# Reworking a nanobody against a phage cell wall peptidase, one swap at a time

The target was the phage cell wall peptidase (NlpC/P60 family) from Sphingomonadales.

Target sequence: MRDAIVAEARSWIGTPFHWEASVKGVGCDCKGLVAGVARALGLTEAESVFARATAYHRSIDAAYLRQGLAALFDQAEEARPGDVLLLRVGGKAQHLAILTEPGRMIHTYGKGPKCVVEVPMGAIWCAAIDSSWAWRTHNVD

Starting nanobody, the first reference: EVQLVESGGGVVQPGGSLRLSCVASRIIVSRRLMAWYRQTPGNQRDWLATITPVGRLYYADSVKGRFTVSRDNAKNTVYLQMNSLRPEDTALYYCRDDFREYWGQGTLVTVSS

In silico complex, binder last:
């Protein structure tokens, strides 16, 4: 599953930043990227939560993101490829990225680079990690 | 409980083709993240290909353009079509339900020059 998550996230590289969007090659924000990956994997509940419009005031509701992660993901002690990183921006846990390799992430950020990119996590982004979240699988017994 | 049974492995010359099958029981393959892996002795299992519930396909760079993953929902079966086989493709091939982390027993593919 982790390999498919990373492969899907990489297929979004170059998608322009747009608030409240989740359309590959056309536009997405950070949670719209997570929703797009969820959609491709058939994780409809996660897609619904992260595709919702919550950036009405030009900022993402940190409580909403944390609630969605807690409801649909498992918090990880150590981040692994494919995990969703909750990142602090301006002192608030309001940004999401997808870990691809140790020390590398995919994200899109409105204050730059303004599209989906895969970048090394420098000291600033590493220090900004609030929490790491593993994709929860559906149980069918 | 859940059973994944791989078949279709064998000995083939370089440049040849094989189709692997994975028949599943007690899961519905069209509702799962079904994946193929391979393993050589002393190494980790390497991911090869994935088919998602919505029909999205992903491939490792090492097999892209040579291997194709597909499924037949009526037969509850996942396939790996392997073309342009190389000696380095010699391995034990596994099917996996990546949602539940269930593995099959594997099927051996030998590509001999």
């Amino acid at each position: 599953m982790r390999d498919a998550i990373v492969a899907e996230a990489r297929s979004w590289i170059g998608t322009p930043f747009h608030w409240e969007a989740s359309v590959k090659g056309v536009g997405c924000d950070c949670k719209g990227l997570v929703a797009g990956v969820a959609r491709a994997l058939g994780l409809t509940e996660a897609e619904s939560v992260f595709a919702r419009a919550t950036a009405y005031h030009r900022s993402i509701d940190a409580a909403y993101l944390r609630q969605g992660l807690a409801a649909l993901f498992d918090q990880a002690e150590e981040a692994r490829p494919g995990d969703v990183l909750l990142l602090r921006v301006g002192g608030k846990a309001q940004h999401l990225a997808i870990l691809t390799e140790p020390g590398r992430m995919i994200h899109t950020y409105g204050k730059g680079p303004k599209c989906v990119v895969e970048v090394p996590m420098g000291a600033i982004w590493c220090a900004a990690i609030d929490s790491s979240w593993a994709w929860r699988t559906h149980n069918v017994d | 409980e859940v059973q994944l049974v791989e078949s279709g492995g064998g000995v083939v010359q370089p440049g040849g083709s094989l189709r692997l099958s994975c028949v599943a029981s007690r899961i519905i393959v069209s509702r799962r993240l079904m994946a193929w892996y391979r393993q050589t002795p002393g190494n980790q299992r390497d991911w090869l290909a994935t088919i998602t519930p919505v029909g999205r396909l992903y491939y490792a760079d090492s097999v892209k353009g040579r291997f194709t993953v597909s499924r037949d929902n009526a037969k509850n079966t996942v396939y790996l079509q392997m073309n342009s086989l190389r000696p380095e493709d010699t391995a034990l091939y596994y099917c996996r339900d990546d949602f539940r982390e269930y593995w099959g027993q594997g099927t051996l593919v030998t590509v001999s020059s």

Every structure and every binding effect described here was computed, and none was measured.

## 1. p.Phe99Ile

Curator note: with p.Phe99Ile in place, the binder was predicted to bind the target worse than the reference, which stayed unchanged. Numbering runs sequentially along each chain as shown, and binder residue 99 sits in CDR3. In the reference, Phe99 lay against the target's Met1, Leu43 and Thr137, while its backbone hydrogen-bonded to Thr137. The model could not place Ile99 with any confidence, so its contacts are unknown. Isoleucine is also nonpolar, so the loss may reflect the missing flat aromatic ring.

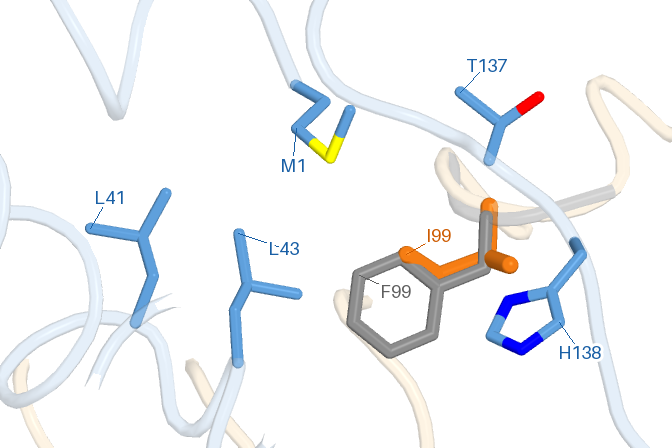
Close-up of p.Phe99Ile, with the old side chain in gray, the new one in orange and target residues, including Met1, Leu43 and Thr137, in blue. Throughout, dashed lines are the polar contacts of just the one model drawn; only those that persist from model to model count as bonds in the text.

## 2. p.Phe99Leu

Computed scoring of p.Phe99Leu against the target placed it below the reference, so Phe99 was kept. This was the same CDR3 position, facing the same patch of Met1, Leu43 and Thr137. Again the modelled position of the new side chain was too uncertain to read contacts from. Leucine, like isoleucine, is greasy but has no ring. That both were predicted to weaken binding suggests that nonpolar character alone was not enough here.

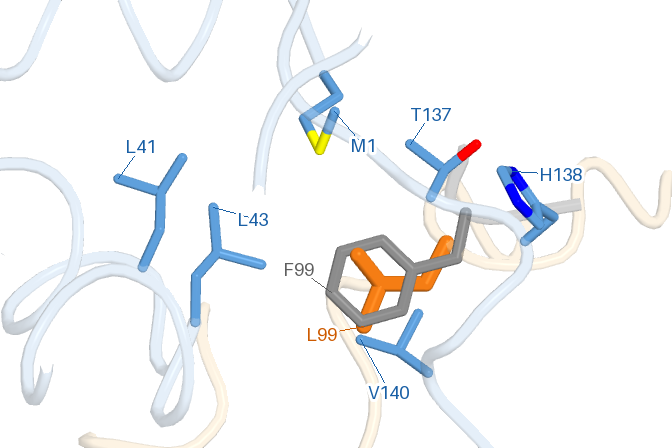
Close-up of p.Phe99Leu beside target residues Met1, Leu43 and Thr137.

## 3. p.Leu33Ser

Re: p.Leu33Ser on this binder, the prediction was that it would bind the target far more loosely. The reference carried on with Leu33. This CDR1 residue had rested on the target's Met1 and Leu41, two nonpolar side chains. Serine is small and polar, and the model gave no dependable placement for it. The likely reason for the large drop is that serine offers too little nonpolar surface to cover Met1 and Leu41.

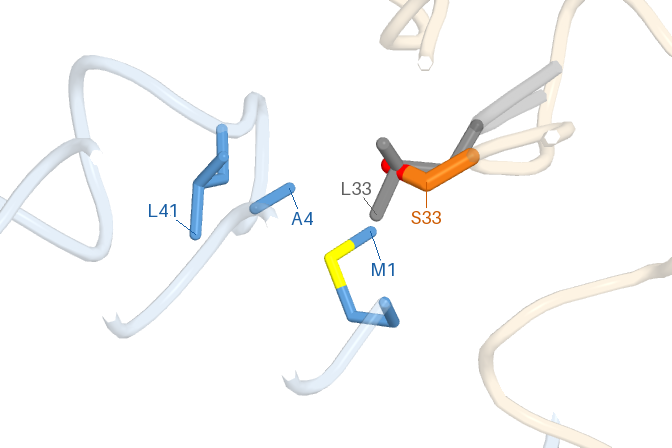
Close-up of p.Leu33Ser, showing target residues Met1, Ala4 and Leu41.

## 4. p.Tyr58Arg

With p.Tyr58Arg in place, the target was predicted to be engaged far worse than by the reference, and the swap was dropped. Tyr58, in CDR2, had covered Ala4, Ala7 and Glu8 on a target helix and hydrogen-bonded to Glu8. Arginine might have been expected to pair with the acidic Glu8, but its position could not be modelled reliably, so no such pairing can be claimed. One plausible reason for the loss is that a long, charged side chain suits the two small alanines poorly.

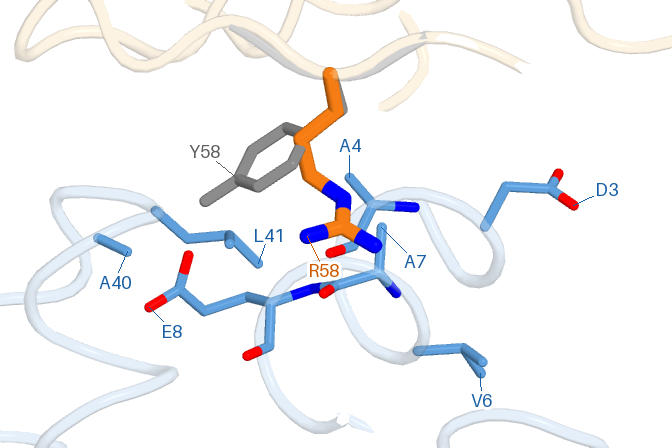
Close-up of p.Tyr58Arg, with the variant laid onto the earlier design's pose, near target residues Ala4, Ala7 and Glu8.

## 5. p.Arg32Lys

If p.Arg32Lys was applied to the binder, binding was expected to go down, so the reference kept Arg32. The residue belongs to CDR1 and sat at the edge of the interface, where it made only slight contact with the target's Val140. Lysine preserves the positive charge, yet its placement was not predicted with confidence. With so little contact before and none that can be trusted after, the structures do not explain the result.

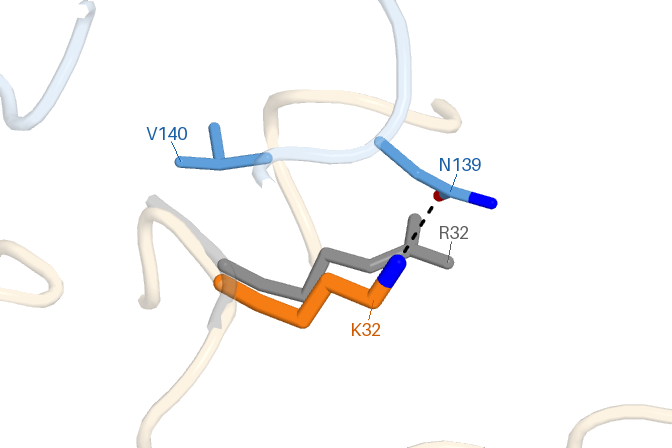
Close-up of p.Arg32Lys near target residues Asn139 and Val140.

## 6. p.Val54Ile

By prediction, p.Val54Ile was likely a setback, and Val54 remained in the reference. This CDR2 side chain touched the target's Ala40, at the end of a helix, and Ile54 was modelled touching the same residue. The contact list therefore does not account for the loss. Isoleucine is slightly larger than valine, so there may have been little room for the extra bulk, but that is only an inference.

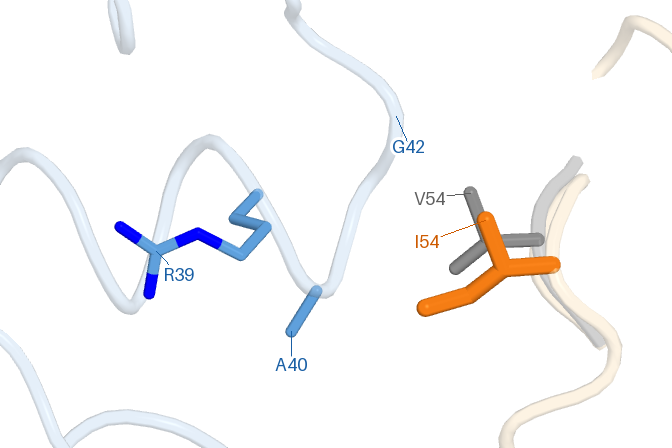
Close-up of p.Val54Ile, showing target residues Arg39, Ala40 and Gly42.

## 7. p.Asp98Ser

Curator note: with p.Asp98Ser in place, the binder was predicted to bind the target far worse, and the reference did not change. Asp98 lies in CDR3, where its side chain hydrogen-bonded to the backbone of the target's Met1 and also rested against that residue. Serine can form hydrogen bonds too, but it is shorter and uncharged, and the model could not settle where it went. The large drop suggests that the acid's charge, its reach or both mattered.

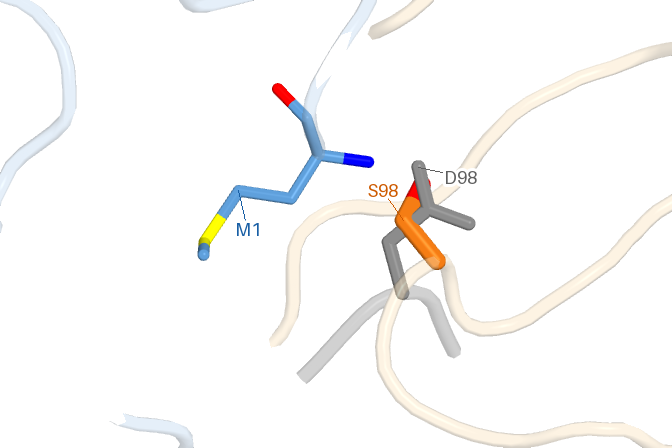
Close-up of p.Asp98Ser beside target residue Met1.

## 8. p.Asp98Arg

Computed scoring of p.Asp98Arg against the target placed it far below the reference, which still carried Asp98. The swap put a long, positively charged side chain where a short, negatively charged one had hydrogen-bonded to Met1's backbone. No trustworthy position emerged for Arg98. Reversing the charge and adding bulk probably both counted against it, and the result agrees with the serine swap in pointing to a need for the acid.

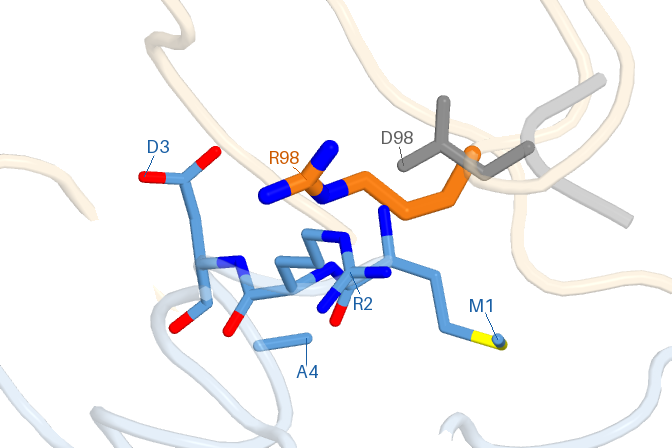
Close-up of p.Asp98Arg, with the variant laid onto the earlier design's pose, near target residues Met1, Arg2, Asp3 and Ala4.

## 9. p.Arg32His

Re: p.Arg32His on this binder, the prediction was that it would bind the target more tightly. The swap was carried forward, and the reference now had His32. At this CDR1 position, arginine had done little more than graze Val140. Histidine was modelled hydrogen-bonding to the target's Asp141, an acidic loop residue. That new polar contact is a reasonable explanation for the gain, though it does not say why lysine, which can also hydrogen-bond, had fared worse.

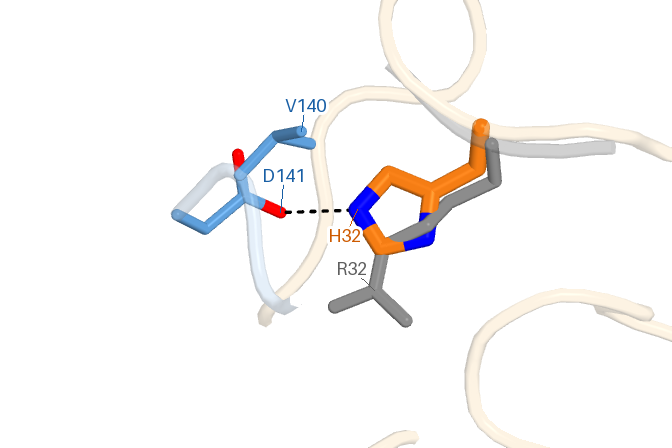
Close-up of p.Arg32His beside target residues Val140 and Asp141.

## 10. p.Tyr58Trp

With p.Tyr58Trp added to the His32 reference, the target was predicted to be engaged far worse, and Tyr58 stayed. The position faced Ala4, Ala7 and Glu8, with tyrosine hydrogen-bonding to Glu8. Tryptophan keeps an aromatic character but is bulkier, and its placement was left unresolved. Size is the likeliest problem, which would mean that being aromatic was not sufficient on this stretch of helix.

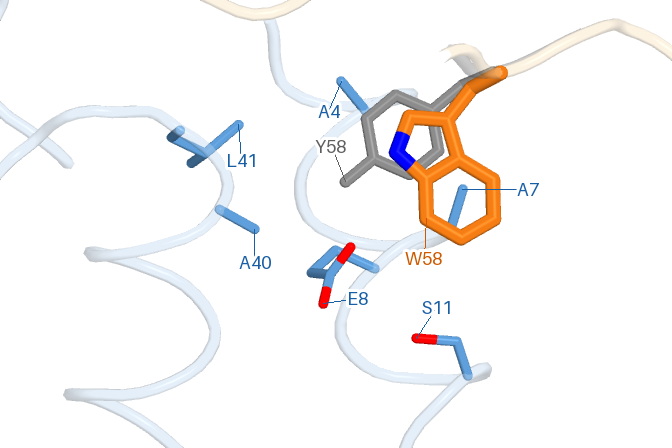
Close-up of p.Tyr58Trp near target residues Ala4, Ala7 and Glu8.

## 11. p.Leu33Met

If p.Leu33Met was applied to the binder, binding was expected to go down, and the reference kept Leu33. Methionine was modelled against Met1 and Leu41, the same target residues that leucine had covered. It is nonpolar as well, so neither the contacts nor the polarity explains the loss. Its longer, more flexible chain may have fitted less well. The predicted drop was smaller in kind than the one for serine, which is consistent with this CDR1 position favoring a nonpolar side chain.

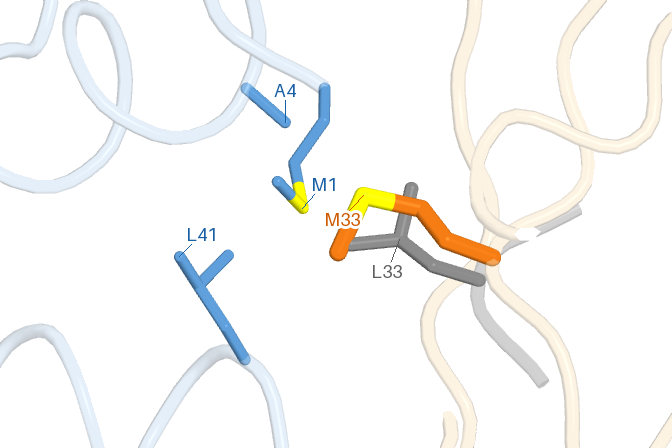
Close-up of p.Leu33Met, showing target residues Met1, Ala4 and Leu41.

## 12. p.Thr50Ile

By prediction, p.Thr50Ile was likely a serious setback, and the reference held on to Thr50. In CDR2, Thr50 sat against the target's Ala4, and Ile50 was modelled against the same alanine. An unchanged contact cannot explain so large a drop. Isoleucine is bulkier than threonine and lacks its hydroxyl group, and either difference might have been at fault.

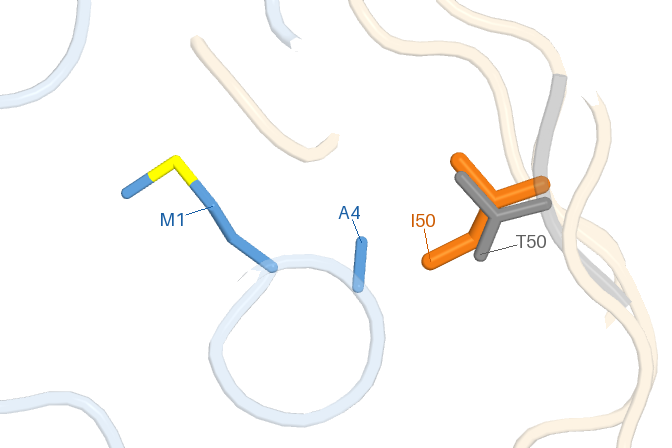
Close-up of p.Thr50Ile, showing target residues Met1 and Ala4.

## 13. p.Phe99Tyr

Curator note: with p.Phe99Tyr in place, the binder was predicted to bind the target far worse, so the reference kept Phe99. Here the new pose could be read. Tyr99 still lay on Leu43 and Thr137, and its backbone still hydrogen-bonded to Thr137. Its side chain gained a hydrogen bond to Leu41's backbone and a contact with Val140, but the contact with Met1 was gone. The added hydroxyl may have been poorly tolerated in this largely nonpolar spot, despite its new hydrogen bond.

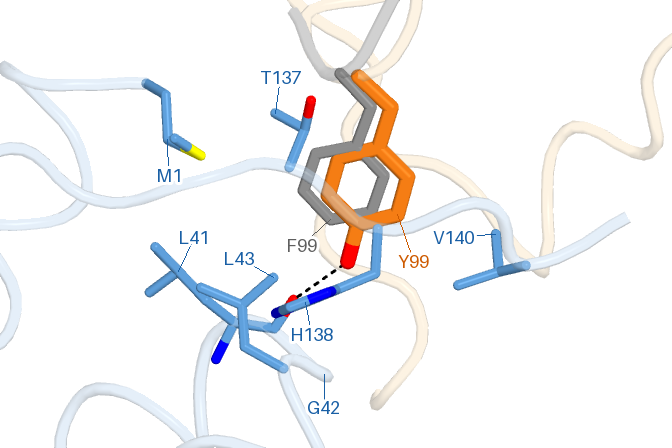
Close-up of p.Phe99Tyr among target residues Met1, Leu41, Leu43, Thr137 and Val140.

## 14. p.Arg100Asn

Computed scoring of p.Arg100Asn against the target placed it below the reference, and Arg100 was retained. This CDR3 residue only skimmed the target's Asn139, and asparagine did the same. The swap removed a positive charge and shortened the side chain, but the contacts do not show why either change should matter.

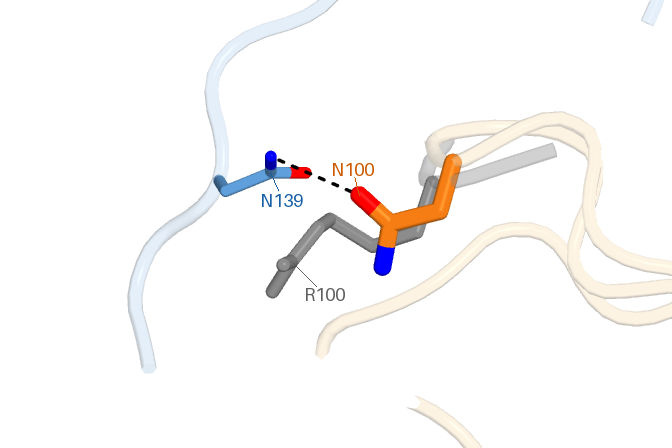
Close-up of p.Arg100Asn beside target residue Asn139.

## 15. p.Tyr58Leu

Re: p.Tyr58Leu on this binder, the prediction was that it would bind the target more tightly. The swap was carried forward alongside His32. Leu58 still covered Ala4, Ala7 and Glu8 but gave up the hydrogen bond to Glu8. Nearby, the binder's Trp47 gained contact with Ala7, while Arg56 lost its contact with Ala40. A compact, nonpolar side chain probably suited the alanines better, which also fits the poor showing of charged arginine and bulky tryptophan.

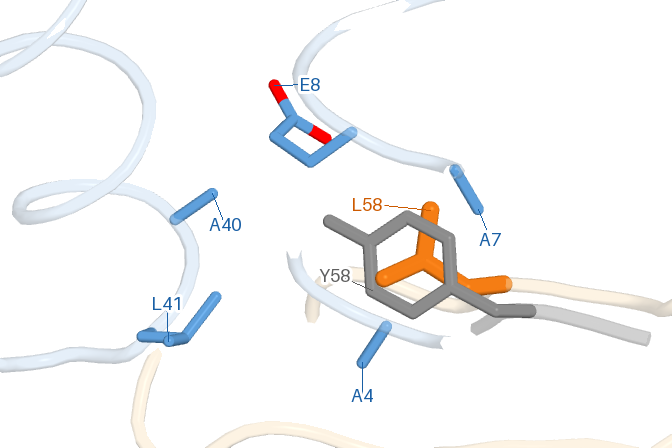
Close-up of p.Tyr58Leu near target residues Ala4, Ala7, Glu8 and Ala40.

## The final design

The best design overall combined p.Arg32His and p.Tyr58Leu, and it was predicted to bind far better than the starting nanobody.

Final binder sequence: EVQLVESGGGVVQPGGSLRLSCVASRIIVSRHLMAWYRQTPGNQRDWLATITPVGRLLYADSVKGRFTVSRDNAKNTVYLQMNSLRPEDTALYYCRDDFREYWGQGTLVTVSS

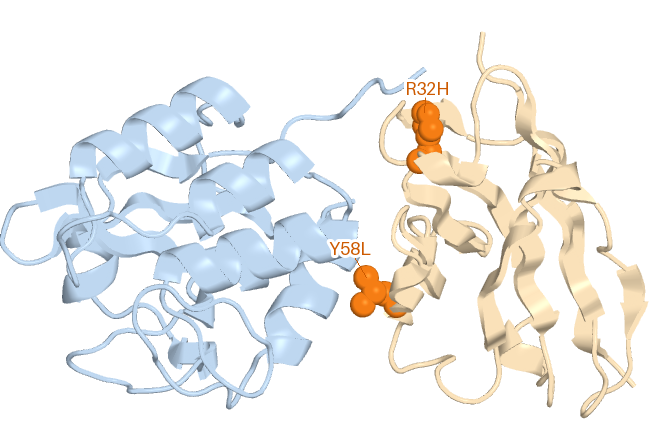
The whole final complex, with the target in pale blue, the binder in pale orange and the side chains that differ from the start, His32 and Leu58, as orange spheres.

## What this target wants from a binder

The predictions favored a mostly nonpolar core with a few well-placed polar contacts. At position 58, over Ala4 and Ala7, they favored compact, nonpolar leucine over tyrosine, and disfavored arginine and tryptophan. At position 33, leucine was preferred for covering Met1 and Leu41, and polar serine was the choice to avoid. Position 99 called for phenylalanine: losing the ring was costly, and adding a hydroxyl was worse.

Position 98 needed its acid, which hydrogen-bonded to Met1's backbone. Position 32 favored histidine, with Asp141 as its likely partner, over arginine or lysine. Positions 50 and 54 did best with threonine and valine, and enlarging either to isoleucine was unfavorable even though the contacts looked the same. Arg100 was also better kept, for reasons the models leave open.

Thr52, which hydrogen-bonded to Ala40's backbone, and Arg56, which formed a salt bridge with Glu8, appear useful in the final model. Neither was varied, so their importance rests on contacts alone.